A minibinder for a helical face of MIX23

A helix that carries hydrophobic side chains among charged and polar ones poses a double problem for a binder, which must cover the nonpolar surface without stranding the neighboring charges away from water. The site considered here, on protein MIX23 from Eucestoda (tapeworms), was of this kind, with leucines and isoleucines lying among arginine, glutamine and acidic residues.

The target sequence, possibly one domain of the protein, was: MDSDIPCNDFLRFSKLLHTWRKSDDRINNELNAALPTASFAKSVDATKQCASFFAELSRLHKERFAAIKQCISSSSKRISDMKSQLETSPDSPDNEKIPVALRKEQLQLRQFQSELLDEEIIQNSALKVLYERCRDHYNNPAFDRFK

The starting minibinder, 94 residues long, was: SDDDDEEEADEAMVDSVARSLLSRGSSPELLAAFAGEMFFPLLPDLHPDGAFTEADLRRALPPLLPALRRAGGDPDGQLAALRSFVRRVDYGRN

Predicted structure:
Amino acid sequence: MDSDIPCNDFLRFSKLLHTWRKSDDRINNELNAALPTASFAKSVDATKQCASFFAELSRLHKERFAAIKQCISSSSKRISDMKSQLETSPDSPDNEKIPVALRKEQLQLRQFQSELLDEEIIQNSALKVLYERCRDHYNNPAFDRFK
Amino acid sequence: SDDDDEEEADEAMVDSVARSLLSRGSSPELLAAFAGEMFFPLLPDLHPDGAFTEADLRRALPPLLPALRRAGGDPDGQLAALRSFVRRVDYGRN
């Protein structure tokens, strides 16, 4: 998924992320199809296939983590800016709407944080499937938690 | 009302995380280790204002192991202990 991340709109971000997460299933389905074919070839082909699928899954997972963390950071900064405005300019007429905007942004930050926790679960599940299919062909330190 | 919606979403996430932790191992020692491994690197993102720190997590982890042991291998009791721990870390409550 491309780098145009809508960190100011959780609903749009959530839809993007939901679609992005379907790629884990696609990668594991491609792995399942490739490994039966590899059983007619030398084990070197299976090792190369597993390494390639691991690299693709890892890249995808890094990108998703980075996107979620970017939105947490962006939302946290907006919260900090609004709190600072209330503290340093208490008589400003602009402050009339800040408490409502602040609460909305705090709720949105919680939603991004929930997606971060979900993402950890989703990534470990996908990696476990890859490990179980590849354990005889390919080893990586990332698999140690499943052993 | 807005507070109620946030609390319901937070509790669903707490339950999902606790169930994921439980699924990674059955021994109290393994469960407590996974809980620490998951949350230490995520603290800056979960608490960007610094309200819940690494020191707070180091205080929250030790009670988890005895609570898991008291469950005596009962998955419902272990889930309850994990939910309580996740809630403390996720909400920043000590």

Every structure and binding outcome described here was predicted by computation, and none was measured.

In the starting model, the binder's first helix lay along the target from L107 to N124. Its second helix met target Q113, L116, L117 and E120 and reached across to K69 and I72, while its fourth helix offered an aspartate to target R110. Each variant was made from the current lead, initially this starting design, and compared with it.

The first variant combined D to W at position 10 with L to S at position 46. Binder D10, in the first helix, had formed a salt bridge with target R110. Binder L46, at the end of the second, had rested against target Q113 and L117 and made a backbone hydrogen bond to Q113. The predicted effect was strongly negative, and the binder could not be placed with confidence. Loss of either the charge pair or the leucine's nonpolar cover could have been responsible.

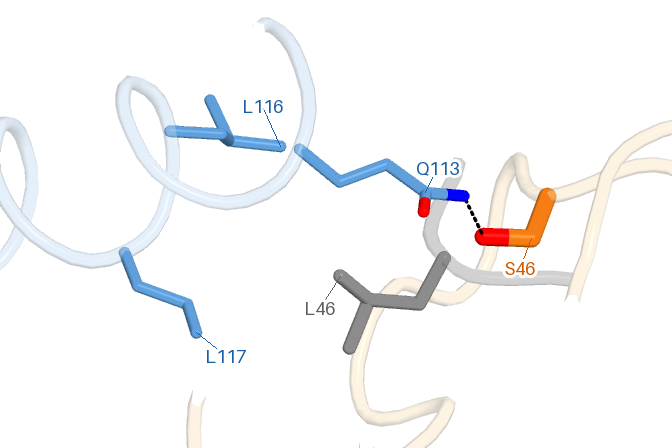
L to S at position 46 is shown with the old side chain in gray, the new one in orange, and target Q113, L116 and L117 in blue. Dashes in these pictures mark polar contacts in a single prediction; only those that persist from model to model count as bonds in the text.

The mutation L to I at position 42 altered a second-helix residue that touched target L116. Its predicted effect was neutral, and the current lead was kept. The isoleucine contacted both L116 and L117, which suggested that either aliphatic shape could serve here.

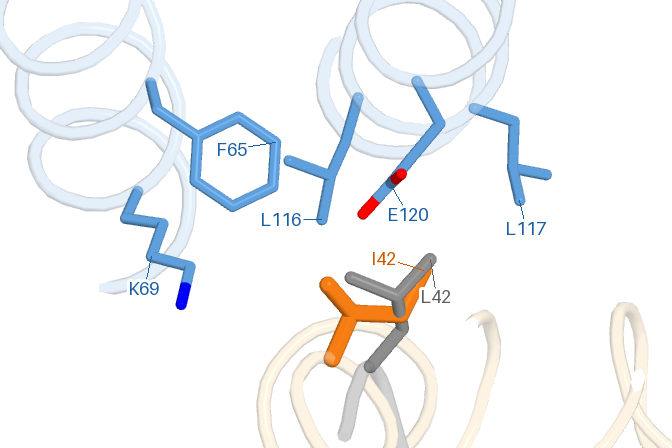
L to I at position 42 is shown among target F65, K69, L116, L117 and E120.

In the loop after the second helix, H to N at position 47 replaced a histidine that only grazed target Q113. The predicted effect was negative, with no reliable bound arrangement. So marginal a contact did not explain the result.

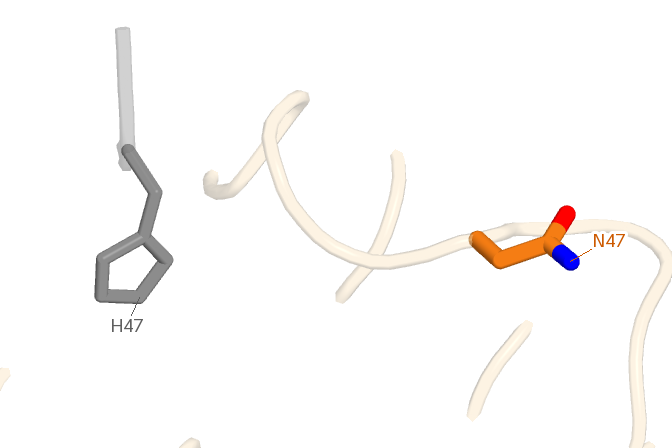
H to N at position 47 is overlaid on the earlier pose, with no target residue near enough to draw.

Binder S20, in the first helix, lay against target I121 and was the site of the mutation S to W at position 20. This had a large negative predicted effect and left the binder's placement uncertain. The broad, rigid indole may have been hard to fit between the two helices.

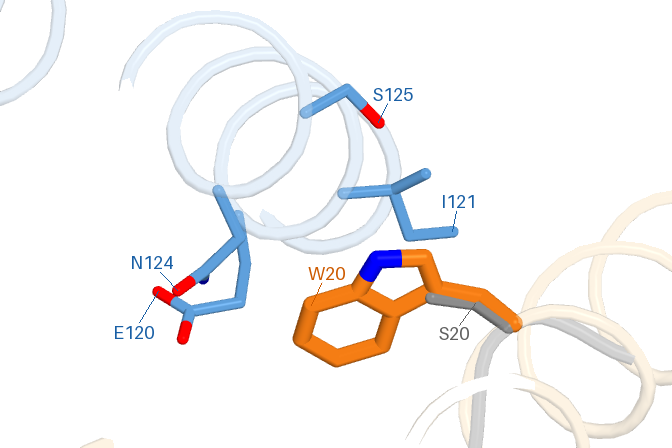
S to W at position 20 is overlaid on the earlier pose beside target E120, I121, N124 and S125.

Another variant paired L to I at position 46 with P to I at position 48. The leucine had covered target Q113 and L117, and the loop proline had sat against target S76. Together the mutations were strongly negative in the prediction, and no dependable complex emerged. A side chain branched near the backbone might have fitted poorly at 46, or the loop might have needed the stiffness of proline.

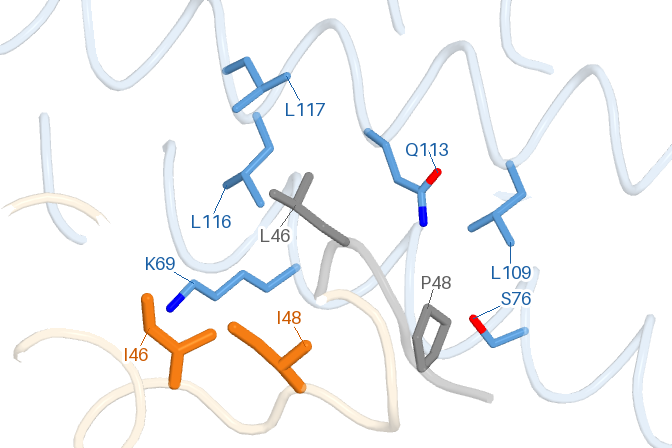
L to I at position 46 and P to I at position 48 are overlaid on the earlier pose with target K69, S76, L109, Q113, L116 and L117.

R to D at position 24 was tried with F to R at position 39. Binder R24, in the first helix, had hydrogen-bonded to target N124 while lying near the like charge of target R145. Binder F39, in the second, had touched target L117. The predicted effect was negative by a wide margin, and the model gave no trustworthy contacts. Any relief of repulsion was perhaps outweighed by losing the hydrogen bond or setting a charge against a leucine.

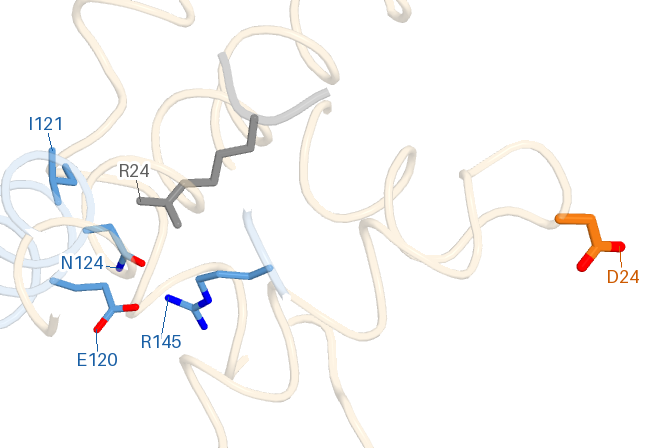
R to D at position 24 is overlaid on the earlier pose near target E120, I121, N124 and R145.

Within the first helix, M to W at position 13 was combined with R to N at position 24. The methionine had stretched across target S114, L117 and D118, and the arginine had reached target N124. A strongly negative effect was predicted, without a well-defined pose. Tryptophan may have been too rigid to stand in for methionine, or asparagine too short to stand in for arginine.

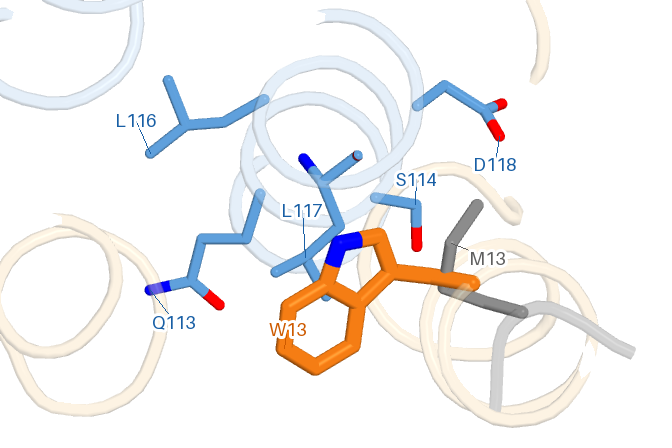
M to W at position 13 is overlaid on the earlier pose with target Q113, S114, L116, L117 and D118.

On the same helix, V to W at position 17 enlarged a residue that touched target L117 and I121. The predicted effect was negligible, so the valine stayed. In a shifted pose, the tryptophan kept only L117, and binder M13 lost touch with that leucine. Binder R93 gained a hydrogen bond to target Q113 but approached the like charge of target R110. The gains and losses apparently cancelled.

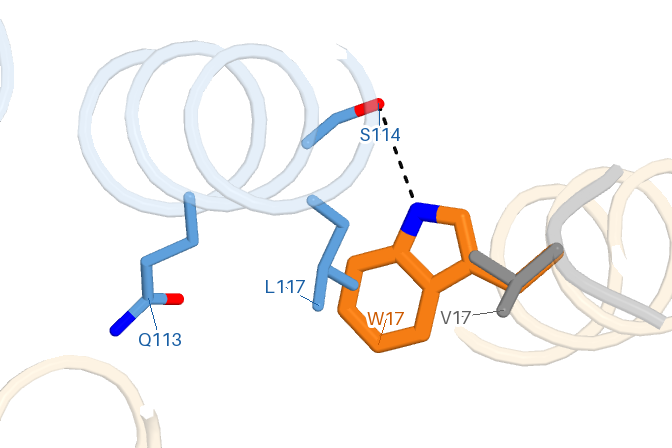
V to W at position 17 is shown with target Q113, S114 and L117, the old binder laid onto the new pose.

D to Y at position 3 and D to E at position 76 changed residues of the first and fourth helices, neither in steady contact with the target. The predicted effect was positive, and this variant became the current lead. The new residues made no steady contact either, but the pose moved. Binder M13 left target L117 and picked up R110 and Q111, and binder S20 hydrogen-bonded to target D118. Binder R24 drew away from target R145, while binder D90 lost its salt bridge to target R110. The contacts did not reveal which mutation helped, or how.

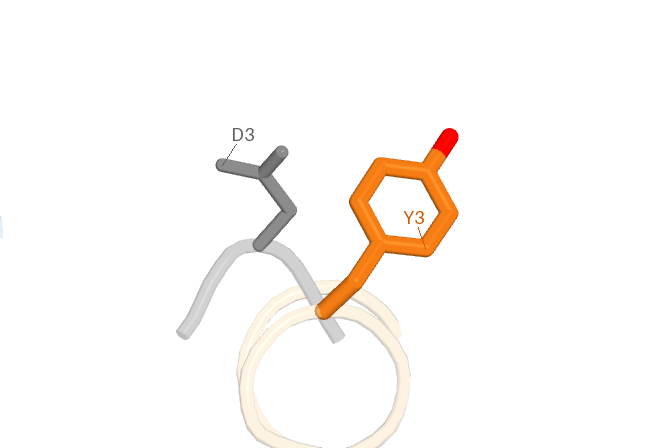
D to Y at position 3 is shown with the old binder laid onto the new pose and no target residue near enough to draw.

The single mutation L to Q at position 46 put an amide where leucine had met target Q113 and L117. Its predicted effect was strongly negative, and the binder found no convincing position. Since glutamine could in principle make the same backbone hydrogen bond, the loss pointed to the leucine's nonpolar side chain.

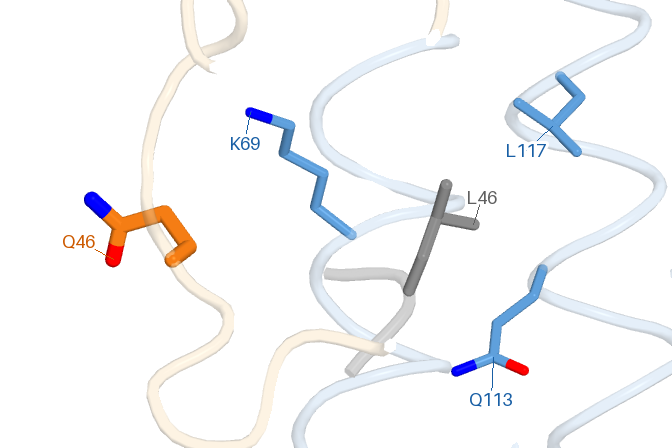
L to Q at position 46 is overlaid on the earlier pose beside target K69, Q113 and L117.

F to M at position 39 came with L to V at position 46. Both original residues had touched target L117, and the leucine had also engaged Q113. The prediction showed a large negative effect and no secure pose. Both replacements were hydrophobic, so size or shape probably mattered at one or both positions.

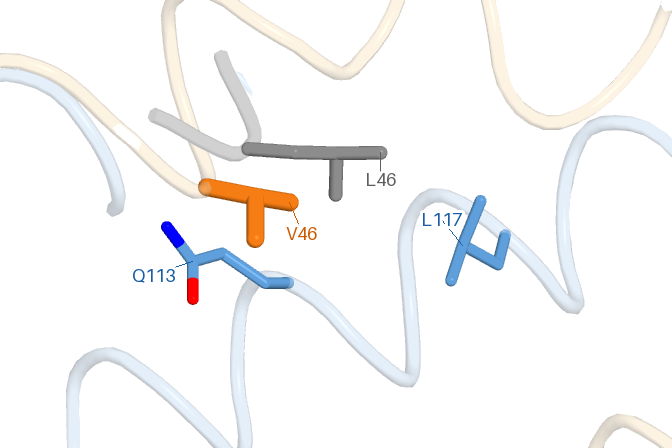
L to V at position 46 is overlaid on the earlier pose with target Q113 and L117.

F to W at position 39 was then joined by D to T at position 45. The phenylalanine had bordered target L117. The aspartate, also in the second helix, had lain against target K69, I72 and L116, with a salt bridge to K69 and a backbone hydrogen bond to Q113. The predicted effect was heavily negative, and the complex was too uncertain to read. Crowding at 39 was one possible cause, and another was that threonine gave up the charge pair while adding little surface.

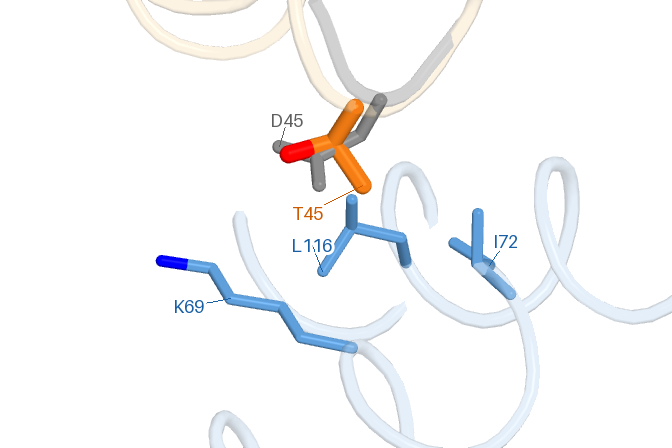
D to T at position 45 is shown with target K69, I72 and L116.

Two other second-helix mutations were L to R at position 30 and D to Y at position 45. The leucine had made no lasting target contact, whereas the aspartate had paired with target K69 beside I72 and L116. The predicted effect was strongly positive, and both mutations passed into the current lead. Binder R30 hydrogen-bonded to the backbone of target R145 and K147. Binder Y45 lost the salt bridge but kept the packing and the backbone hydrogen bond to Q113. The new polar anchor, the ring's broader cover of nonpolar surface, or both could have supplied the gain.

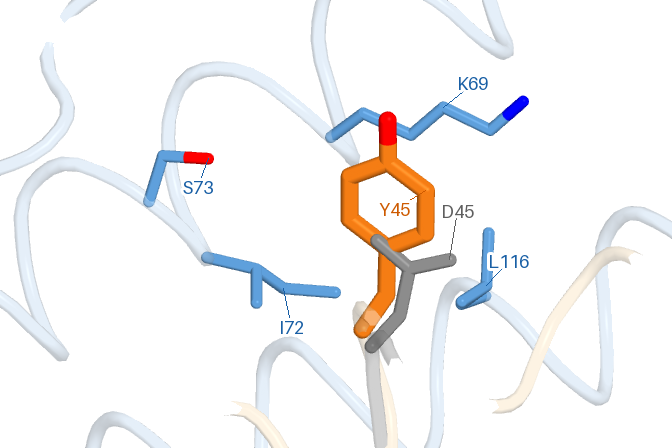
D to Y at position 45 is shown with target K69, I72, S73 and L116.

In the fourth helix, D to L at position 90 removed an aspartate that, in the current lead, again formed a salt bridge with target R110. A positive effect was predicted, and the leucine was carried forward. It settled against target L117, where burying nonpolar surface was probably worth more than an ion pair competing with water.

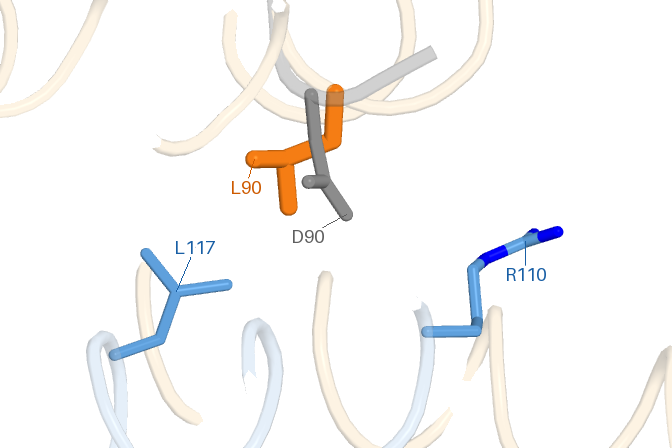
D to L at position 90 is shown with target R110 and L117.

L to P at position 90 then replaced this partner of target L117. The predicted effect was negative, and leucine was retained. Proline had no steady target contact, although binder Y91 now touched target L117 and hydrogen-bonded to S114, and binder N94 made a backbone hydrogen bond to target Q106. These contacts seemingly failed to make up for the leucine, and proline may also have disturbed the helix.

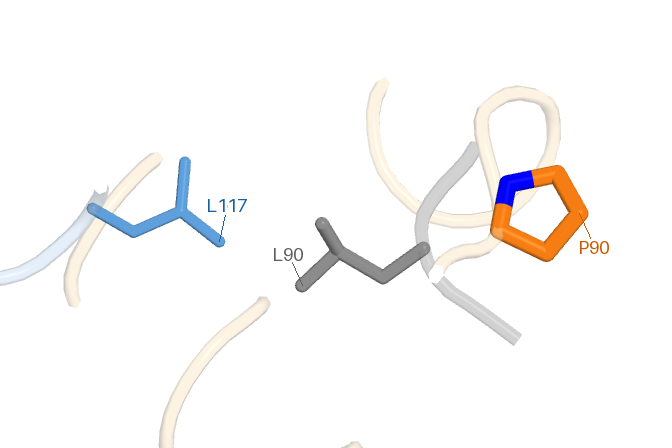
L to P at position 90 is shown beside target L117.

S to Y at position 20 was combined with R to A at position 30. The serine had touched target I121, and the arginine had held the backbone of target R145 and K147. The predicted effect was close to nil, and neither mutation was kept. Binder Y20 hydrogen-bonded to target E120 and spread over E120, I121 and N124, while the alanine made no steady contact. Binder R24 lost a salt bridge to target E120 and came against R145. The tyrosine may have offset the lost anchor, or both mutations may have mattered little.

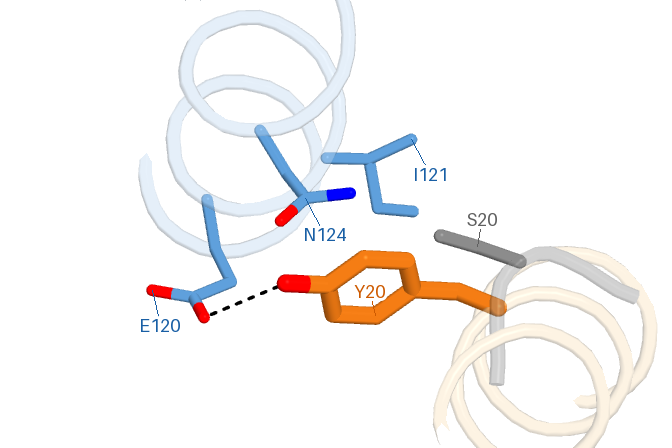
S to Y at position 20 is shown with target E120, I121 and N124.

Y to D at position 45 restored aspartate where the ring had lain on target K69, I72 and L116. Here the predicted effect was negative, and tyrosine stayed. The aspartate touched the same residues, kept the backbone hydrogen bond to Q113 and regained the salt bridge to K69. This isolated a contribution from tyrosine, most likely its fuller cover of the isoleucine, the leucine and the lysine's hydrocarbon stem.

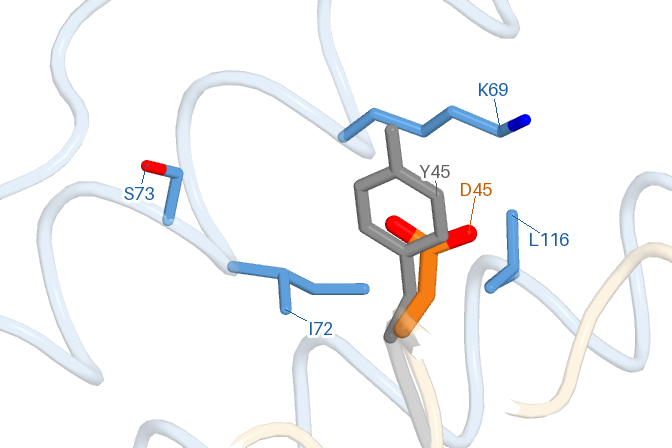
Y to D at position 45 is shown with target K69, I72, S73 and L116.

The best design overall carried Y3, R30, Y45, E76 and L90. Its predicted binding was far better than that of the start, and its interface was modelled with confidence.

Its sequence was: SDYDDEEEADEAMVDSVARSLLSRGSSPERLAAFAGEMFFPLLPYLHPDGAFTEADLRRALPPLLPALRRAGGDPEGQLAALRSFVRRVLYGRN

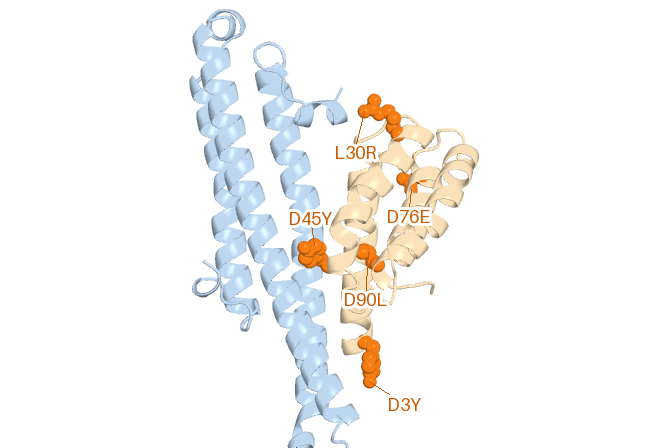
The whole final complex is shown with the target in pale blue, the binder in pale orange, and side chains that differ from the start as orange spheres.

Taken together, the predictions favored well-fitted nonpolar cover of target L116 and L117. Binder M13, V17, L46 and L90 gathered around L117, and L42 and Y45 lay on L116. Position 46 appeared to want leucine, since every variant that replaced it fared much worse, although only glutamine was tested alone. Tyrosine at 45 and leucine at 90 were each preferred to a salt-bridging aspartate, while 42 accepted isoleucine and 17 accepted tryptophan. Around this center, the best model paired binder D10 with target R110, binder R24 with target E120, and binder R30 with the backbone at the end of the target chain, though none of these was tested separately.

The predictions disfavored a polar side chain at binder position 46, tryptophan at 20 (where tyrosine was accommodated in a paired variant), asparagine at 47 and proline at 90. Less certainly, because the evidence came only from paired mutations, they also argued against disturbing binder D10, M13, R24, F39 or P48.